The target is a D-Ala-D-Ala carboxypeptidase family metallohydrolase from Pseudomonadota.

Target sequence: MSERISPHFRRGEFACSCGCGFDTVDHGTLEILEATREHFGVPVTVTSGCRCPEYNARIGGAAHSQHKVSRAADIQVKGVDPDEVHDWIDANFPFVSLGRYDTFTHVDTRSDGPARWDG

Starting binder sequence: QKYYTIELSQKDAAELMDLFRKKGFKSFHEAAKEFIAKKHPGYDAENALTVMKEDGSMIISNLVLK

In silico complex, binder last:
Amino acid sequence: MSERISPHFRRGEFACSCGCGFDTVDHGTLEILEATREHFGVPVTVTSGCRCPEYNARIGGAAHSQHKVSRAADIQVKGVDPDEVHDWIDANFPFVSLGRYDTFTHVDTRSDGPARWDG
Amino acid sequence: QKYYTIELSQKDAAELMDLFRKKGFKSFHEAAKEFIAKKHPGYDAENALTVMKEDGSMIISNLVLK
């Protein structure tokens, strides 16, 4: 069981899905996820955190993906439409970058943002 | 509690990645703690969080002075 790094999240939730052990996250991204969890009052699942270069390439991720630099998380909020999650974060944290996807919301703290896109 | 941030040069970041990948650490965080204990022994890295930069350097935050 990995240690908690914030009230609602453990370090292991951000680990690369390939199992390589890459398991960190930008503090700013973590703060956004905590605010999201507090606002909606239901569990937030990190469906993708860090990605090592090899895994990112294997799944077709962008060459400059913010997952590769531990600034990004893809999330689902239990029982909440991804569009509602996206719109809430957009309204409350306009300075972060957001990707709108059918089944999840992408959040990242890229230094050259804020970016907005549809996936 | 006061938290500190350090920046690792490209060379030092590469050493940390080598430690992680080549020394059999199951967790990047465990490798980061070992690296900090050796190279920056005044810091407690138990709560460390790391951001990789595109140029190959790293920022390590949430360090605590011992």

All structures and outcomes here are computed predictions; none was measured in an experiment.

The first variant combined K26E and L49M. The binder's K26, in a loop, grazed target C20 and G21, while L49, on its second strand, rested against target H27. The pair was predicted to be very harmful. E26 stayed peripheral, and M49 reached target I5 and L30 as well as H27. Those added contacts do not explain the loss, and the charge reversal at 26 may have contributed.

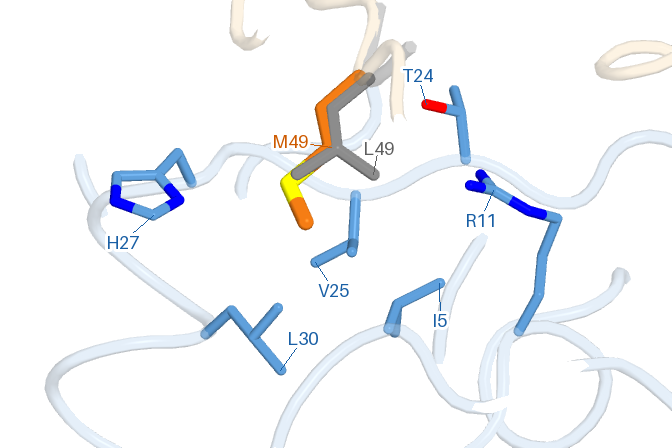
L49M, with the old side chain gray, the new one orange, and target residues including I5, H27 and L30 blue. Here and below, any dashes link polar atoms that lie close in one sampled model; the text goes by what most predictions agree on, which may be fewer bonds.

Next came F20Y, R21K and M52Q. On the binder's first helix, F20 lay against target G21, and R21 brushed target C52 and P53. The strand residue M52 sat against target F22 and V69, with a backbone hydrogen bond to V69. Together the substitutions were predicted to be severely harmful. No reliable pose emerged, perhaps partly because polar glutamine suits those hydrophobic neighbors poorly.

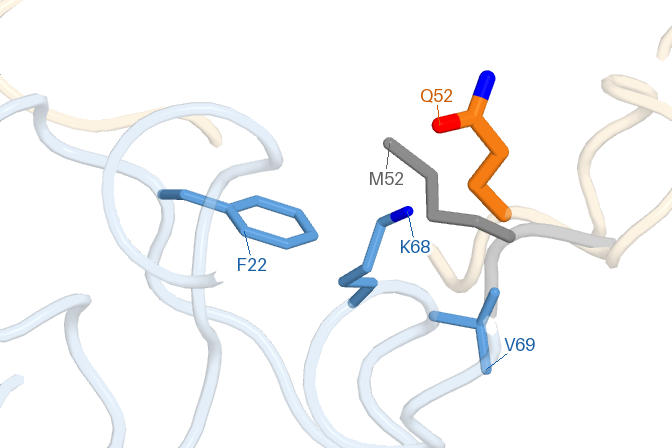
M52Q near target F22 and V69, with the variant overlaid on the earlier pose.

L49V shortened the side chain meeting target H27, while E54K reversed the charge of a binder loop residue that skimmed target Q66. This variant was predicted to be highly harmful. It could not be placed confidently on the target. Valine may lack leucine's reach, though the lysine could also be responsible.

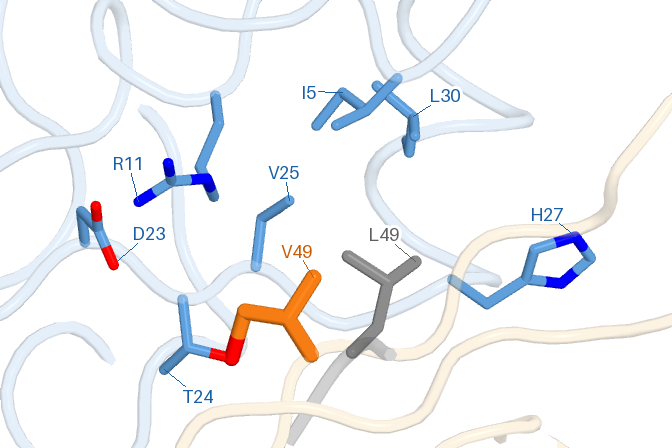
L49V beside target I5, H27 and L30.

L49W, V51D and E54L were tried together. Besides L49 at target H27 and E54 near target Q66, this altered V51, a strand residue lying against target D26 and R71. The predicted effect was strongly harmful, and the binding mode became uncertain. Aspartate might pair with R71, but it would also bring like charges together at D26, and tryptophan may have crowded its site.

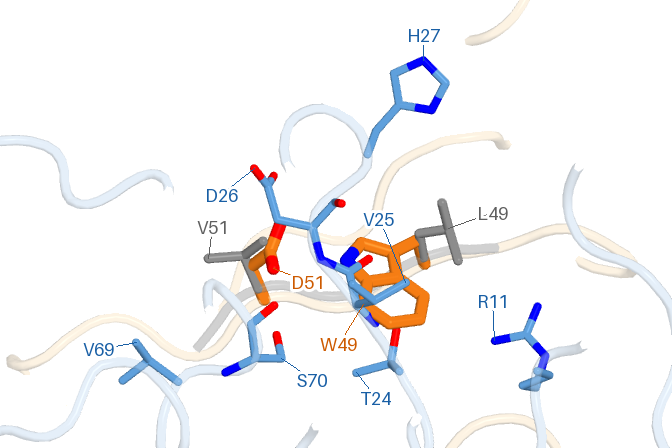
L49W and V51D near target D26 and H27, with the variant overlaid on the earlier pose.

Another variant carried S27K, L49H and M52I. The binder's loop residue S27 hydrogen-bonded to target D23, L49 met target H27, and M52 covered target F22 and V69. The combination was predicted to be very harmful, with no dependable pose. Although lysine complements aspartate in charge, its long, flexible chain may be a poor replacement for a short hydroxyl.

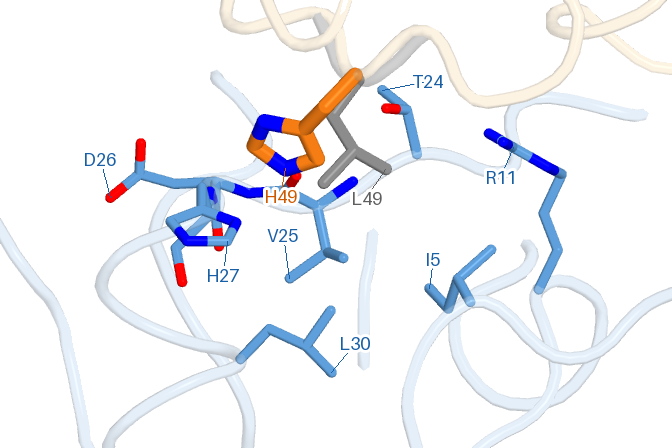
L49H near target I5 and H27, with the variant overlaid on the earlier pose.

A48E and L49Q changed adjacent binder residues: A48, whose backbone hydrogen-bonded to target R11, and L49, against target H27. They were predicted to be markedly harmful. Yet E48 kept the backbone bond and added a salt bridge to R11, while Q49 stayed against H27 and hydrogen-bonded to it. The contacts leave this result unexplained, although polar groups generally pay a price for shedding water.

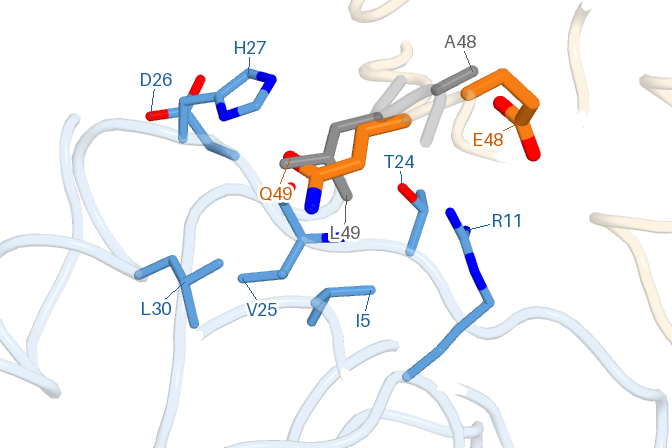
L49Q and A48E beside target R11 and H27.

F20L, V51G and E54W replaced the binder's ring at target G21, its valine at target D26 and R71, and its glutamate near target Q66. The prediction was again severely harmful. No convincing complex formed in the model. Glycine offers no side chain for packing and tends to destabilize strands, making it one plausible cause.

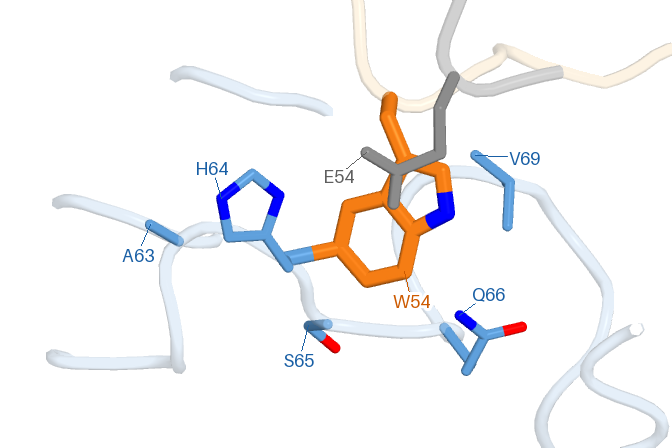
E54W near target H64, Q66 and V69.

R21K, E46K and L49P followed. The binder's R21 only grazed target C52 and P53, its loop residue E46 grazed target E3 and R11, and L49 leaned on target H27. This set was predicted to be highly harmful, leaving the pose unresolved. Proline restricts the backbone and lacks an amide hydrogen, so it may have distorted the strand beside T50, whose backbone bonded to target T24 and S70.

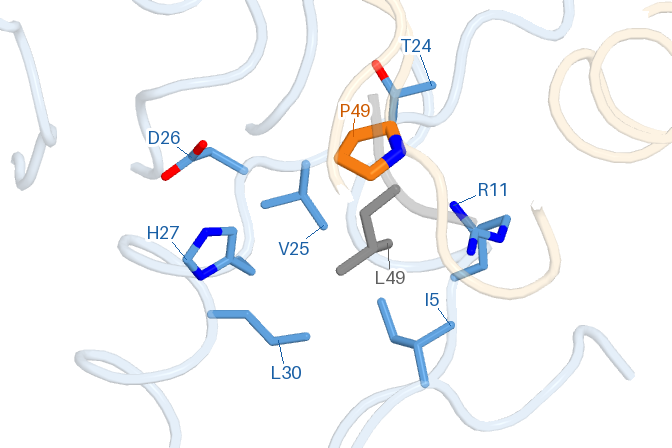
L49P among target T24, V25 and H27.

F20I, K26N and M52V altered the binder's contact with target G21, its light touch on target C20 and G21, and its packing against target F22 and V69, respectively. A large harmful effect was predicted, and no pose was trustworthy. Isoleucine and valine preserve hydrophobicity, but their early branching and shorter reach may have fitted these surfaces badly.

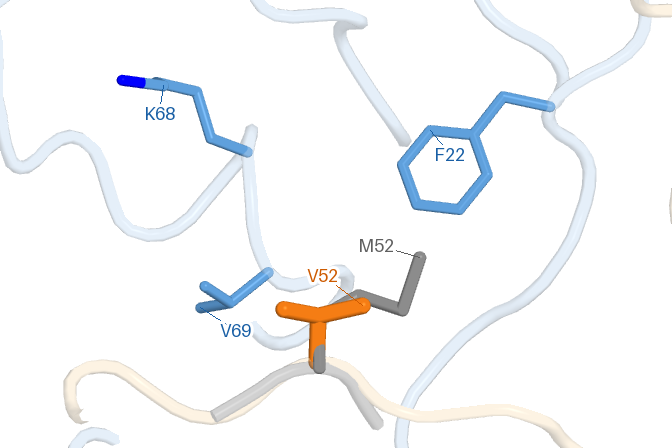
M52V near target F22 and V69, with the variant overlaid on the earlier pose.

F28N was paired with E54N. F28, on the binder's second helix, nestled against target F22 and T24 and made a backbone hydrogen bond to G21; E54 brushed target Q66. The pair was predicted to be very harmful. The model found no secure placement. Losing the aromatic ring seems the likelier cause, given how little E54 touched.

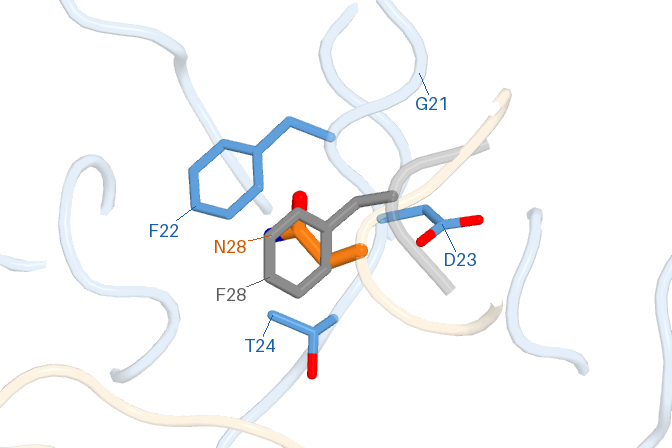
F28N beside target G21, F22 and T24.

S27T and E54T put threonine in place of the binder's serine bonded to target D23 and its glutamate near target Q66. This variant was predicted to be helpful and became the current lead. T27 rested against D23 without the hydrogen bond, and T54 had no lasting target contact. These contacts do not account for the gain, and neither substitution was tested alone.

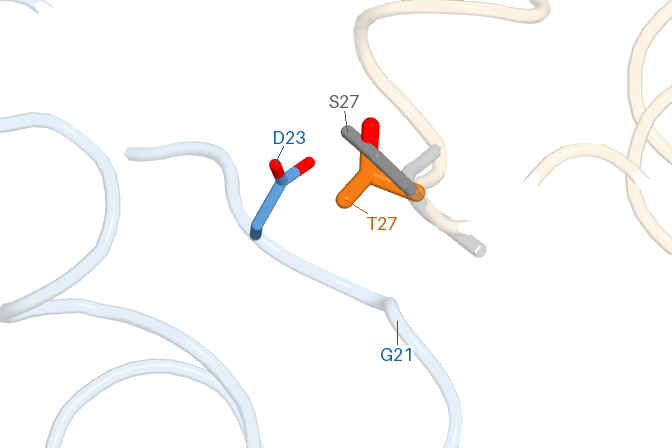
S27T beside target G21 and D23.

On that lead came T27S, V51A and M52F. The binder's T27 had touched target D23, V51 had met target D26 and R71, and M52 had lain against target F22 and V69. The combination was predicted to be helpful, and it became the current lead, retaining T54. S27 regained its hydrogen bond to D23, and the binder's F28 added a backbone bond to the same residue. A51 kept valine's partners. F52 preserved methionine's packing and backbone bond to V69, while gaining a backbone bond to R71. A rigid ring beside a smaller neighbor may have seated the strand better, but the credit is shared.

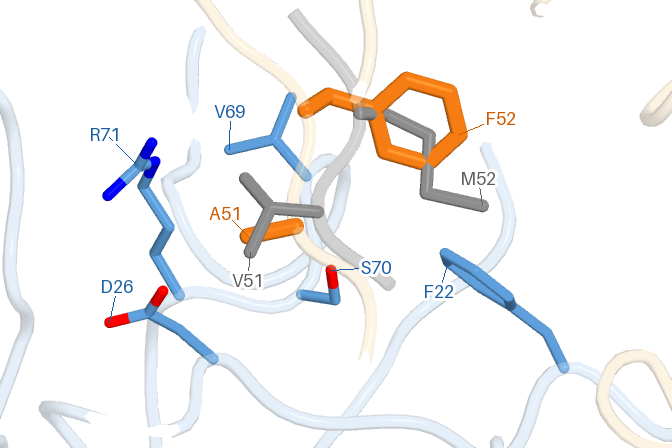
M52F and V51A against target F22, D26, V69 and R71.

S27K, L49M and T50Q were then made together. In the current lead, S27 bonded to target D23, L49 touched target I5 and H27, and T50 lay against target T24, with backbone bonds to T24 and S70. The outcome was predicted to be strongly harmful. The binder adopted a different pose, with K27 and Q50 lacking steady contacts and M49 merely brushing target A91, N92 and P94. Changing several anchors at once probably undermined the original fit.

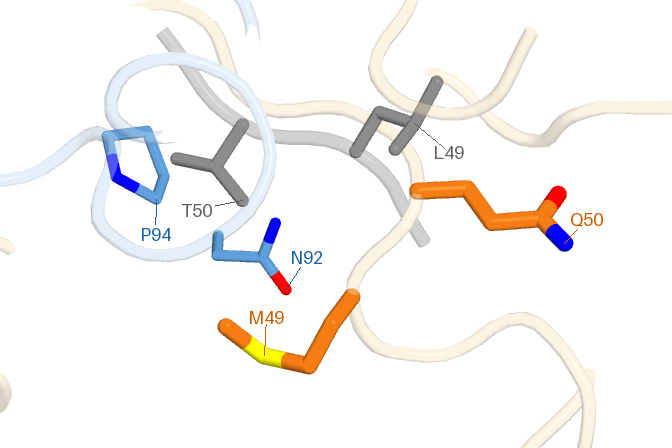
L49M and T50Q with target N92 and P94, the old binder overlaid on the new pose.

F20I and L49D replaced the binder's ring against target G21 and F22 and its leucine against target I5 and H27. They were predicted to be severely harmful. No credible pose remained. A short, charged aspartate probably suits the surface around I5 poorly, though F20I had also appeared in an earlier unfavorable variant.

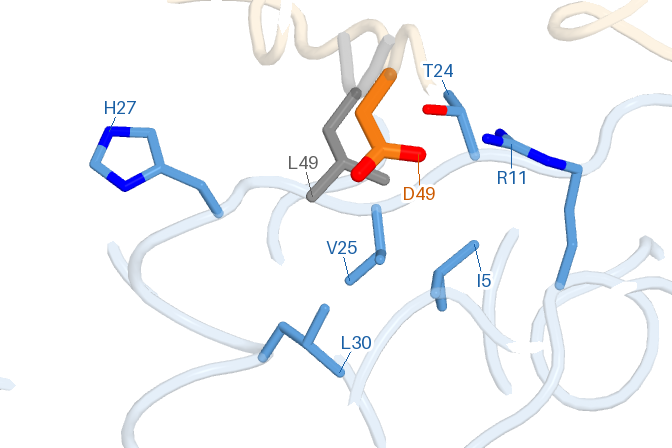
L49D near target I5 and H27, with the variant overlaid on the earlier pose.

H29F was combined with L49I. H29, on the binder's second helix, lay against and hydrogen-bonded to target R11, while its backbone bonded to target D23; L49 met target I5 and H27. The prediction was very harmful. F29 touched R11 and T24 and kept the backbone bond, but lost the hydrogen bond to R11. I49 shifted to target T24, V25, D26, S70 and R71. The binder's F20, F28 and A51 lost contact with target F22, T24 and R71, respectively, suggesting that local changes had unsettled the wider interface.

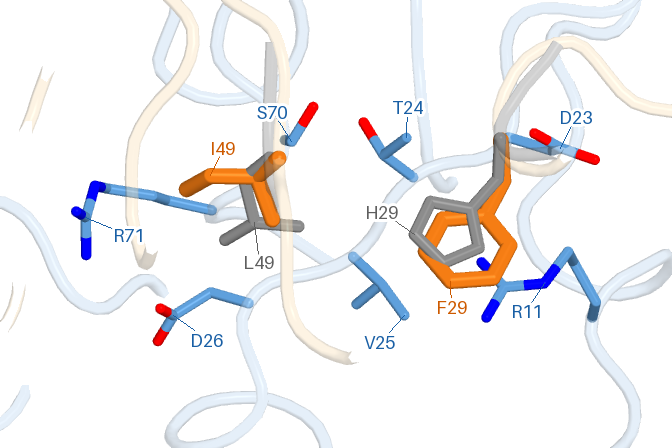
L49I and H29F near target R11, T24 and D26, with the old binder overlaid on the new pose.

S27N, L49Y and F52L changed the binder's partners for target D23, for I5 and H27, and for F22, V69 and R71, respectively. This variant was predicted to be highly harmful and had no well-defined pose. Tyrosine may have been too bulky at 49, or leucine a poor substitute for the ring at 52.

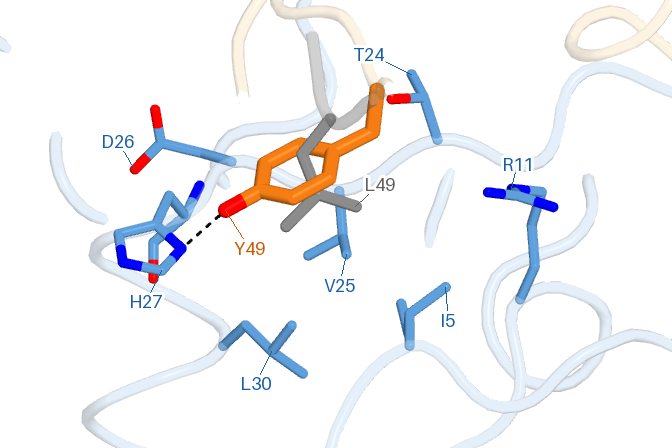
L49Y near target I5, H27 and L30.

The best design overall carried V51A, M52F and E54T. It was predicted to be far better than the start, with a confidently modelled interface.

Final binder sequence: QKYYTIELSQKDAAELMDLFRKKGFKSFHEAAKEFIAKKHPGYDAENALTAFKTDGSMIISNLVLK

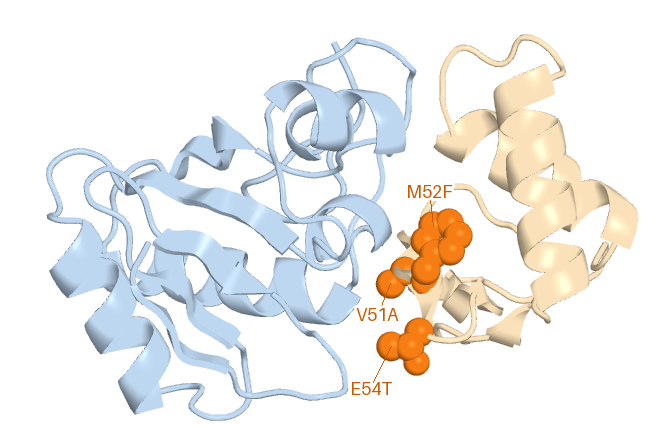
The final complex, with the target pale blue, the binder pale orange, and side chains that differ from the start as orange spheres.

The predictions favor a binder that grips the target's loop from G21 to D26 and its stretch from V69 to R71, using backbone hydrogen bonds from binder positions 28, 29, 50 and 52, with 48 bonding to target R11. Around these, they favor phenylalanine at 20 and 28 against target G21 and F22, a small hydroxyl residue at 27 by target D23, and histidine at 29 for target R11. On the strand, the preferred pattern is leucine at 49 against target I5 and H27, threonine at 50 against T24, a small nonpolar residue at 51 by D26 and R71, and phenylalanine at 52 against F22 and V69. Position 54 appears to need no target contact.

The predictions argue against replacing L49, even conservatively, against glycine or aspartate at 51, and against polar or shorter branched residues at 52. Because substitutions always came in groups, each of these preferences is an inference, and extra contacts, even a salt bridge, did not guarantee a better predicted binder.